Substitutions in a minibinder against mycothiol acetyltransferase

Target, mycothiol acetyltransferase: MTAPLEVRDARVEDADAVASIHVRSWRAAYRGLIDQEVLDSLSIPERAANWRRFIAEPLPTSLGILVAVRDGAVLGWASLGSGRDVDGVDDGEVYGIYADPDAWSTGVGRALLTAAEERIVDAGHTRAYLWVLDGNDRADAFYARQSWELDGATKIDERAGFTLREHRRMKMLAR

Starting binder: MKRIKKTIKEAAKELGLEGLTEKQMVVKIAKEYFERMKKAKTEDEKAEVLEDVREEHGEESYKKVRDILYGFLLKNGLI

Predicted starting complex, target first:
């Protein structure tokens, strides 16, 4: 029998696990979608220092950094808050949801997304959105199963030597 | 230095963004600095982008733009 999965607010002591999952999930999920040199350059210590800072002193736009925990192990995290796009400044936004690659398909992402939606509703938003990297079929299928629908918005992020293309999904949130 | 401190509304006018709410203007301005930050190759260049935000917009506006910019940087793994 598997211990129950718990979702809670991140604590400063979770910062190393959050950063590790951030880097590991990017490398696993975005291989072939983001330039390999970019993925290879990610630094867990640098990420941990910044996550520690913003867990301790949240940005005003943040509605939370959530972790999913089982048997004392952090298996995933989500970051969420107020919309950071011109046409979404009054909406909630899920900035990211990441599970440890070893915990994929175990319900971690769904638990985190459910908690994120509740937090966004509790903050008074009736609408939320998120961005998905083009070609990330796993994420698209996951969000579609959770009733997040394409809304037609796209964006292009030009970087040195490569281009990131994203599409948006949104959900009308029930009270 | 020819930098003149600008209100959020003045900066938005230079970018052709009249008619936006203040929240929308702040987000748009922060995205412009995010583009500059992505082009910075050294820690000194990155620090200069942040100082430019302060110098171009004054302390009160700087905080609003900075907070959105940090959000972009954190989400994108750039800090």
């Amino acid at each position: 029998m598997t211990a129950p999965l718990e979702v809670r607010d991140a604590r400063v002591e979770d910062a190393d696990a959050v950063a590790s999952i951030h880097v590991r999930s990017w490398r696993a999920a975005y291989r072939g979608l983001i330039d390999q040199e970019v993925l290879d350059s990610l630094s867990i210590p640098e990420r941990a220092a910044n996550w520690r800072r913003f867990i301790a002193e949240p940005l005003p736009t943040s509605l939370g950094i959530l972790v999913a925990v089982r048997d004392g192990a952090v298996l995933g995290w989500a970051s969420l808050g107020s919309g950071r796009d011109v046409d979404g400044v009054d909406d909630g936004e899920v900035y990211g949801i990441y599970a440890d690659p070893d915990a994929w398909s175990t319900g971690v992402g769904r638990a985190l997304l459910t908690a994120a939606e509740e937090r966004i509703v509790d903050a008074g938003h009736t609408r939320a959105y998120l961005w998905v990297l083009d070609g990330n079929d796993r994420a698209d299928a996951f969000y579609a199963r959770q009733s997040w629908e394409l809304d037609g918005a796209t964006k292009i992020d030009e970087r040195a030597g490569f281009t990131l293309r994203e599409h948006r999904r949104m959900k009308m949130l029930a009270r | 230095m020819k930098r003149i401190k600008k209100t959020i509304k003045e900066a938005a006018k230079e970018l052709g963004l009249e008619g936006l709410t203040e929240k929308q203007m702040v987000v748009k301005i922060a995205k412009e600095y995010f583009e500059r930050m992505k082009k910075a190759k050294t820690e000194d260049e990155k620090a200069e982008v942040l100082e430019d935000v302060r110098e171009e917009h004054g302390e009160e506006s700087y905080k609003k733009v900075r907070d959105i910019l940090y959000g972009f940087l954190l989400k994108n793994g750039l800090i």

All structures, and the effect of each sequence change on binding, are computed predictions rather than measurements.

1. K23R+G71Q+I79M is made in the starting binder, the initial parent sequence. There, K23 rests on target V89 and pairs with D90, the G71 backbone hydrogen-bonds to target R84, and I79 lies against target N50 and F54. In this binder, the substitutions greatly reduce predicted binding. The mutant cannot be placed reliably on the target, so contacts cannot identify the cause, and the parent sequence stays.

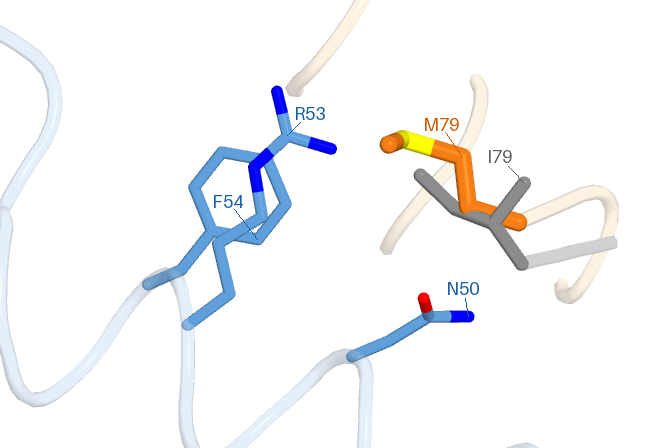
I79M is shown near target N50, R53 and F54, with the old side chain gray, the new one orange and target residues blue. Dashes in these pictures mark polar contacts in a single prediction; only those that persist from model to model count as bonds in the text.

2. V27D+E56D+I79F alters V27, which lies on the target's R84–V86 loop; E56, which has no lasting contact; and the terminal I79, beside target N50 and F54. Compared with the parent sequence, this mutant is predicted to bind far worse. No dependable complex emerges. Placing a charge at the packed position 27 may be costly, but that substitution is not isolated.

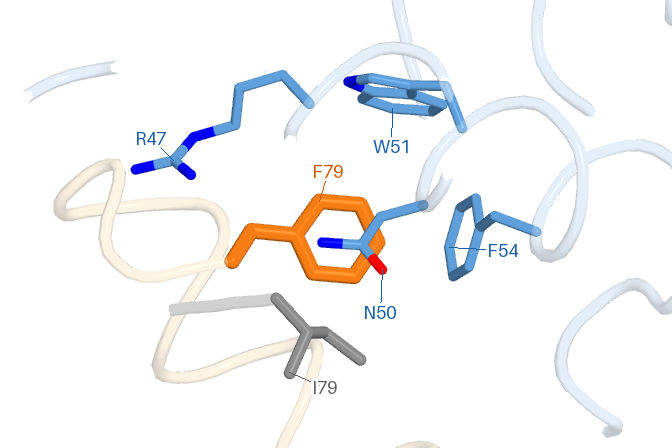
I79F is shown with target R47, N50, W51 and F54.

3. T7D+G58P+D67N changes two loop residues without steady target contacts, along with D67 in helix 4, which touches target P60. The combination appears to improve modelled binding and becomes the parent sequence. N67 still touches P60, while D7 and P58 find no steady partner, so these contacts do not explain the gain. Proline may stiffen its loop, or a neutral amide may suit the nonpolar P60 ring better than a carboxylate does.

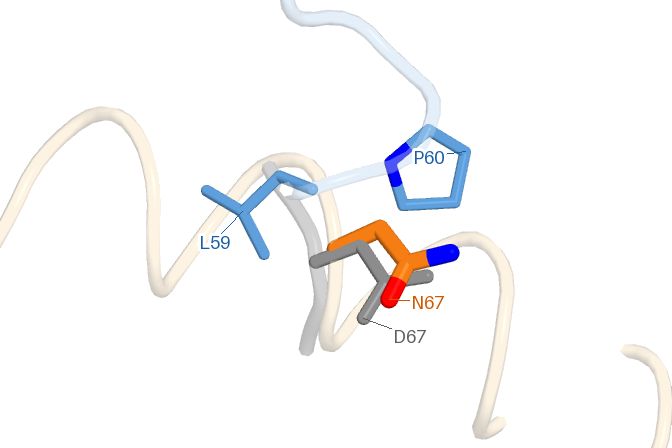
D67N is shown beside target L59 and P60.

4. G71A adds a methyl group to the helix 4 glycine whose backbone hydrogen-bonds to target R84. The prediction: a far worse binder. A71 keeps the bond and now presses against R84, but binder K75 also approaches that arginine, bringing positive charges together. Binder Y70 loses target F54, and binder I79 no longer rests on target N50. Although alanine usually favors helices, this close approach seems to leave little room for a side chain.

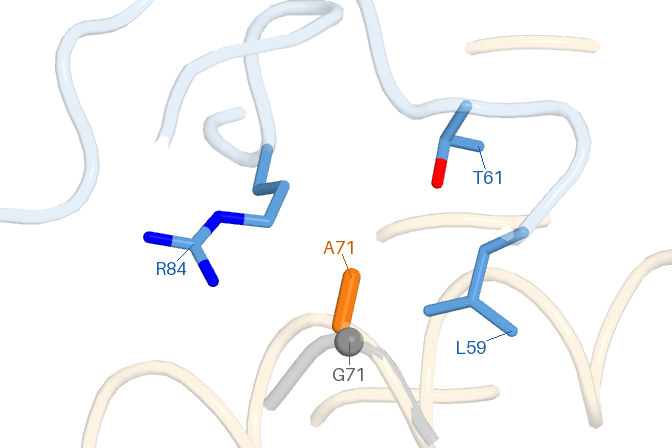
G71A is shown with target L59, T61 and R84.

5. Q24F+V27Y+N76Y places aromatic rings at three binder positions. Q24 hydrogen-bonds to the backbone of target V86 and touches V86 and V89, V27 lies on the same loop, and N76 hydrogen-bonds to target R159. Introducing these substitutions sharply lowers predicted affinity, and the mutant's placement is uncertain. Loss of the amide hydrogen bonds and added bulk are both plausible causes.

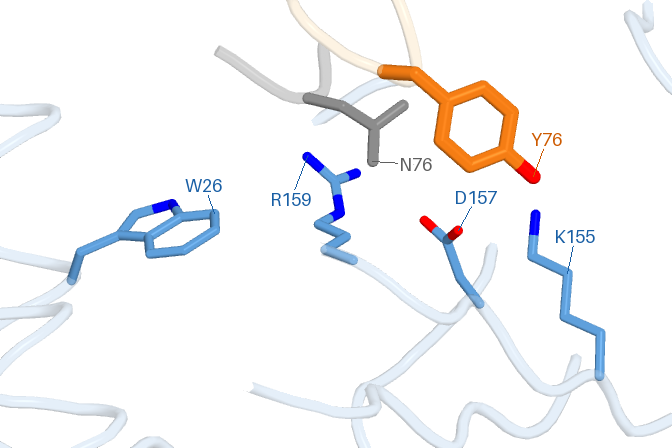
N76Y is shown among target W26, K155, D157 and R159.

6. L74A shortens a helix 4 leucine that nestles against target N50, W51 and F54. In this binder, the substitution greatly reduces predicted binding, and no reliable bound arrangement remains. Because it is made alone, the loss belongs to position 74. A methyl group probably cannot reach the aromatic surface that leucine covers, which suggests that this residue serves as a hydrophobic anchor.

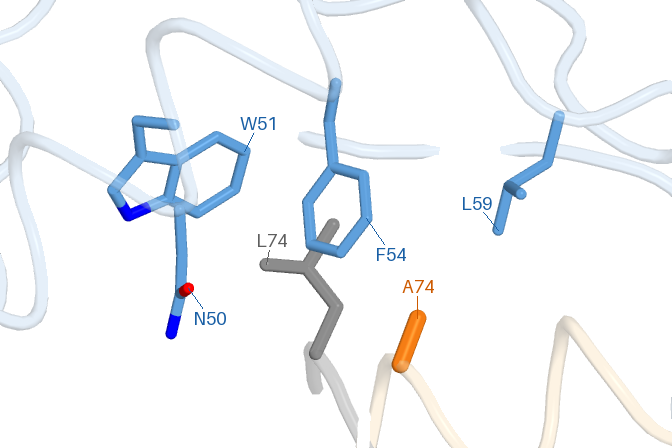
L74A is shown with target N50, W51, F54 and L59.

7. I79V removes one carbon from the binder's last residue, which lies against target N50 and F54 and forms a backbone hydrogen bond with N50. Set against the parent sequence, its computed binding is far worse. V79 retains the hydrogen bond but loses the packing. Elsewhere, binder K38 and K75 come away from target R159 and Y95, respectively. Valine seems too short to hold the tail against F54.

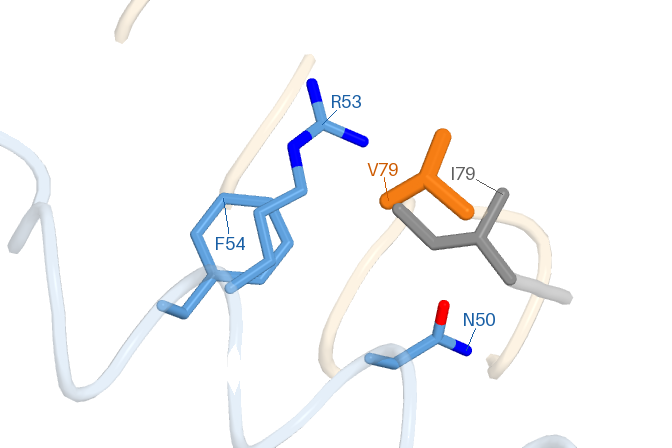
I79V is shown near target N50, R53 and F54.

8. K23Q neutralizes the helix 2 lysine that rests on target V89 and forms a salt bridge with D90. It appears to impair modelled binding. Q23 makes no lasting contact, and the binder shifts, losing the G71 hydrogen bond to target R84 and the K75 salt bridge to target E93. The pairing of lysine with D90 probably helps position the whole binder.

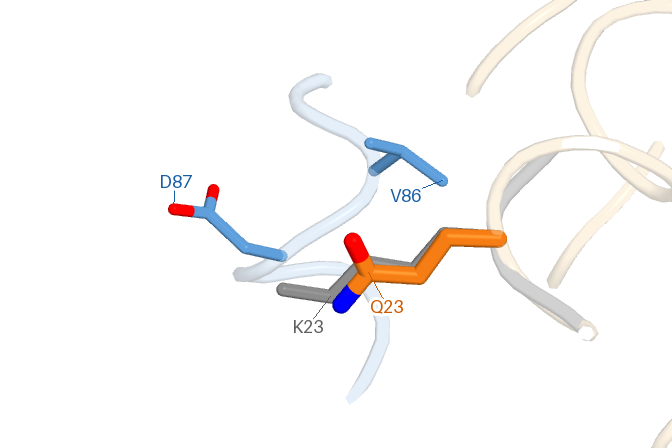
K23Q is shown near target V86 and D87, with the parent laid onto the mutant's pose.

9. Y70H+F72Y+G77A alters Y70, which lies on target F54 and L59; F72, which lies on target R84; and G77, which grazes target R47. The expected result: a much weaker binder. Y72 adds a hydrogen bond to the R84 backbone and A77 makes a backbone hydrogen bond to R47, but H70 keeps only L59. The binder shifts, and its L74 leaves target W51. The new polar contacts apparently do not repay the lost aromatic packing, though no substitution can be singled out.

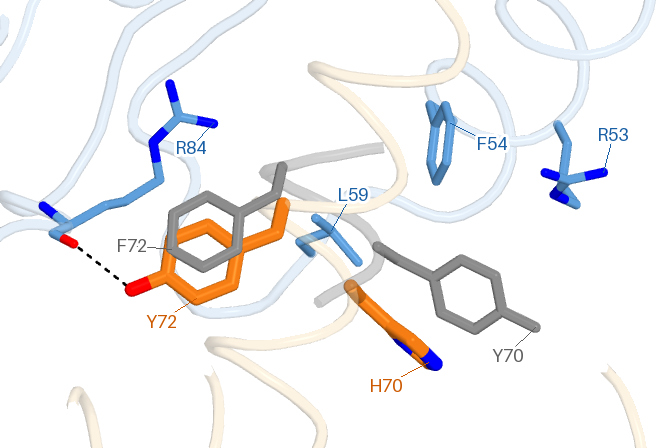
Y70H and F72Y are shown with target R53, F54, L59 and R84.

10. Q24E puts a carboxylate in place of the amide that hydrogen-bonds to the backbone of target V86, in a side chain lying against V86 and V89. Introducing it greatly lowers predicted affinity. E24 has no steady partner, and the binder sits differently on the target. Glutamate is about the size of glutamine but cannot donate a side-chain hydrogen bond, and its charge is probably unwelcome between valines near the target's acidic D85 and D90.

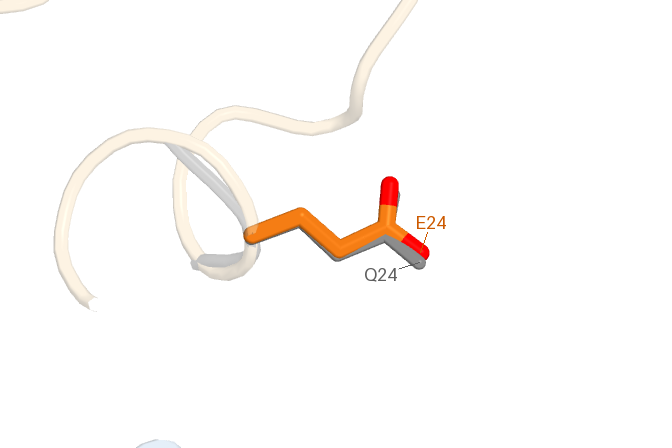
Q24E is shown with the parent laid onto the mutant's pose and no target residue near enough to draw.

11. G19E+T21F+N67D changes two binder loop residues that have no lasting target contact, and restores aspartate at position 67 beside target P60. In this binder, the combination sharply reduces computed binding. No trustworthy complex is available to explain why. The result is compatible with a preference for neutral N67, but replacing the flexible G19 could equally disturb the binder's own loop.

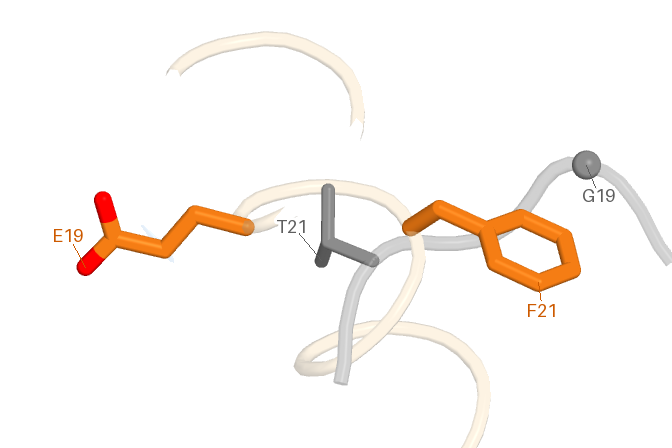
T21F and G19E are shown, with no target residue near enough to draw.

12. V27R+L78M+I79Q replaces V27 on the target's R84–V86 loop, L78 at the edge of target R159, and I79 on target N50 and F54. Judged against the parent sequence, predicted binding is far worse. R27 hydrogen-bonds to the backbone of target G83, but binder Q24 loses its bond to V86. M78 takes over F54, while Q79 only brushes target W26 and R159. Disturbance of either the loop contact or the tail could account for the decline.

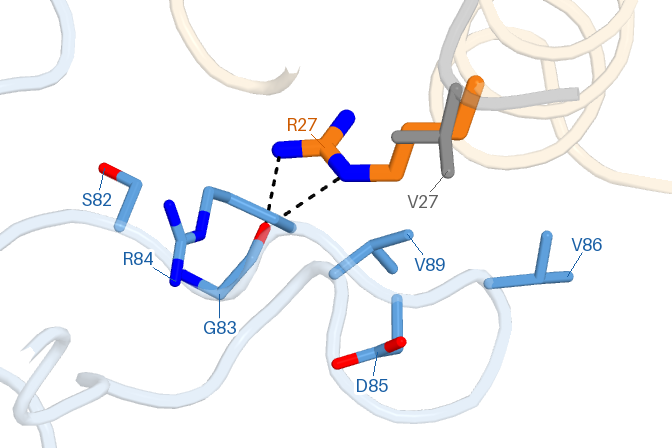
V27R is shown with target S82, G83, R84, D85, V86 and V89.

13. I68R+Y70M+L78R changes I68 and L78, which only skim target T61 and R159, respectively, and Y70, which covers target F54 and L59. The set appears to impair modelled binding. R68 hydrogen-bonds to the backbone of target G83, and R78 lies on target W26 and pairs with E166. However, M70 holds only L59, and the shifted binder loses the contact between its L74 and target W51. As in mutant 9, lost aromatic packing may outweigh added polar bonds.

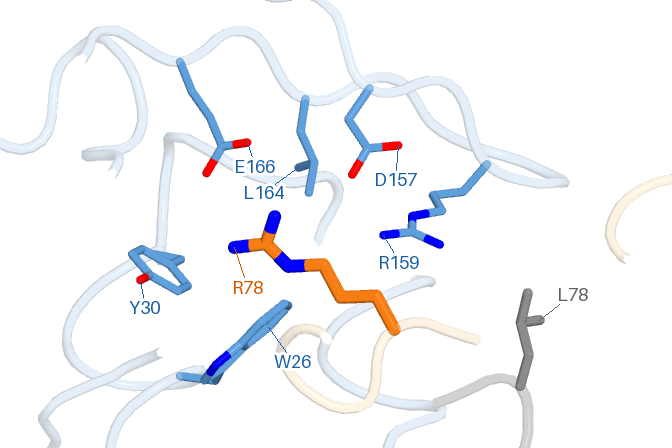
L78R is shown near target W26, Y30, R159 and E166, with the parent laid onto the mutant's pose.

14. G77D puts an acid in place of the tail glycine that lightly touches target R47. The prediction: a far weaker binder. D77 does form a salt bridge with R47, but binder Y70 comes off target F54, binder I79 stops resting on target N50, and binder K75 nears the like-charged target R84. Glycine may allow a backbone turn that seats the neighboring side chains, a role the new ion pair would not replace.

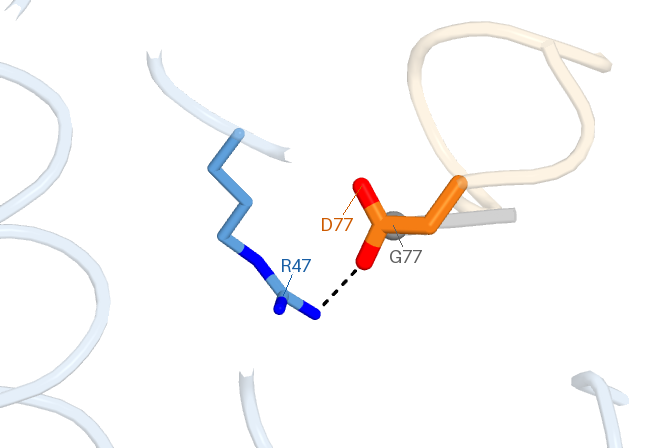
G77D is shown beside target R47.

15. L74M+K75W+N76M changes consecutive helix 4 residues. L74 touches target N50, W51 and F54; K75 pairs with target E93 and lies on Y95, near K155; and N76 hydrogen-bonds to target R159. Introducing the substitutions lowers expected affinity. M74 keeps W51 and F54, W75 keeps Y95, and M76 keeps R159, but the salt bridge and hydrogen bond vanish, and binder Y70 loses F54. Nonpolar contact may be an incomplete replacement for those polar bonds, although the effects are not separated.

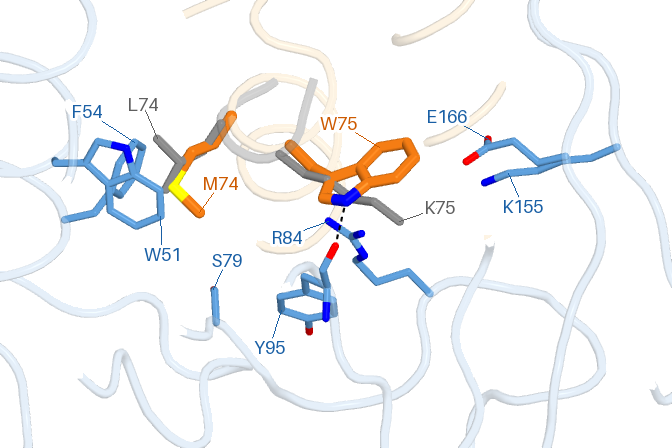
K75W and L74M are shown with target W51, F54, S79, R84, Y95, K155 and E166.

16. V27D+I68L+Y70V alters V27 on the target's R84–V86 loop, I68 at the fringe of target T61, and Y70 on target F54 and L59. In this binder, the substitutions greatly reduce predicted binding, and no reliable placement is found. V27D also occurs in mutant 2, which makes it a suspect, but removing the Y70 ring could matter as much.

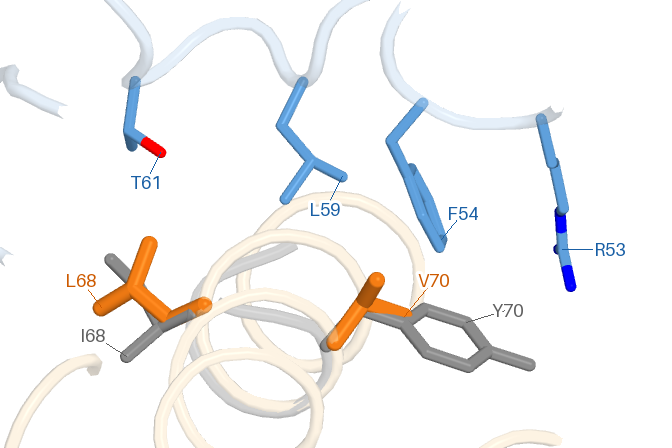
Y70V and I68L are shown near target R53, F54, L59 and T61, with the mutant laid onto the parent's pose.

17. L74I moves the branch point of the side chain that sits against target N50, W51 and F54. Compared with the parent sequence, this mutant is predicted to bind better, and it is carried forward. The binder shifts, and I74 keeps W51 while reaching W77 and S79 in the target's strands. Binder R54 and R66 gain salt bridges with target E57. Among the apparent costs, binder G71 loses its bond to target R84, and binder E43 nears the like-charged target E46. Isoleucine probably preserves the hydrophobic bulk that alanine lacks while its shape favors a better overall seating.

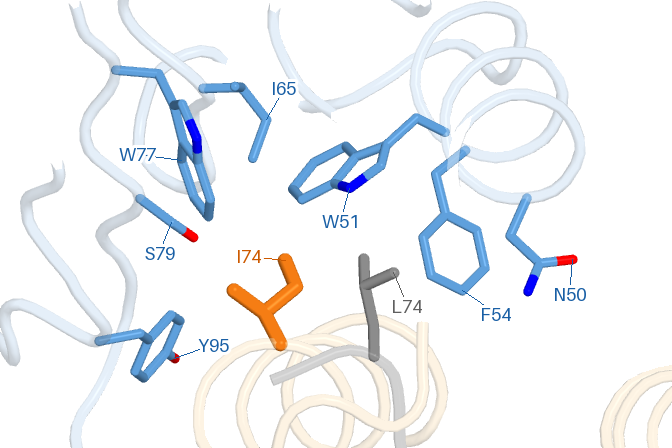
L74I is shown with target N50, W51, F54, I65, W77, S79 and Y95.

The best design, predicted to bind far better than the start, carries T7D+G58P+D67N+L74I: MKRIKKDIKEAAKELGLEGLTEKQMVVKIAKEYFERMKKAKTEDEKAEVLEDVREEHPEESYKKVRNILYGFLIKNGLI

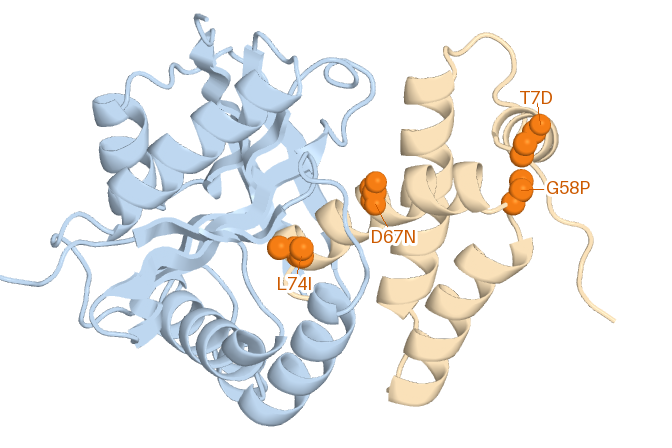
The whole final complex is shown with the target pale blue, the binder pale orange and the side chains that differ from the start as orange spheres.

The predictions favor a binder that covers the target's aromatic patch at W51 and F54 with well-fitted hydrophobic side chains. Isoleucine is the best residue tried at binder positions 74 and 79, and shortening either position is very costly. Binder Y70 also covers F54 and hydrogen-bonds to target E57, although it is only ever replaced in combination.

Along the target loop from R84 to D90, the predictions favor lysine at binder position 23, paired with D90, and neutral glutamine at 24, bonded to the V86 backbone. With less certainty, they favor compact valine at 27 and polar residues at 75 and 76, where the final K75 pairs with target E166 and N76 hydrogen-bonds to target R159. Binder D7, P58 and N67 are supported only as a group.

The changes to avoid, as modelled before the shift that accompanies L74I, include a negative charge at binder position 24, alanine in place of G71 and aspartate in place of G77. More generally, a new hydrogen bond or salt bridge does not raise predicted affinity in these mutants when the binder also gives up its hold on the target's aromatic residues.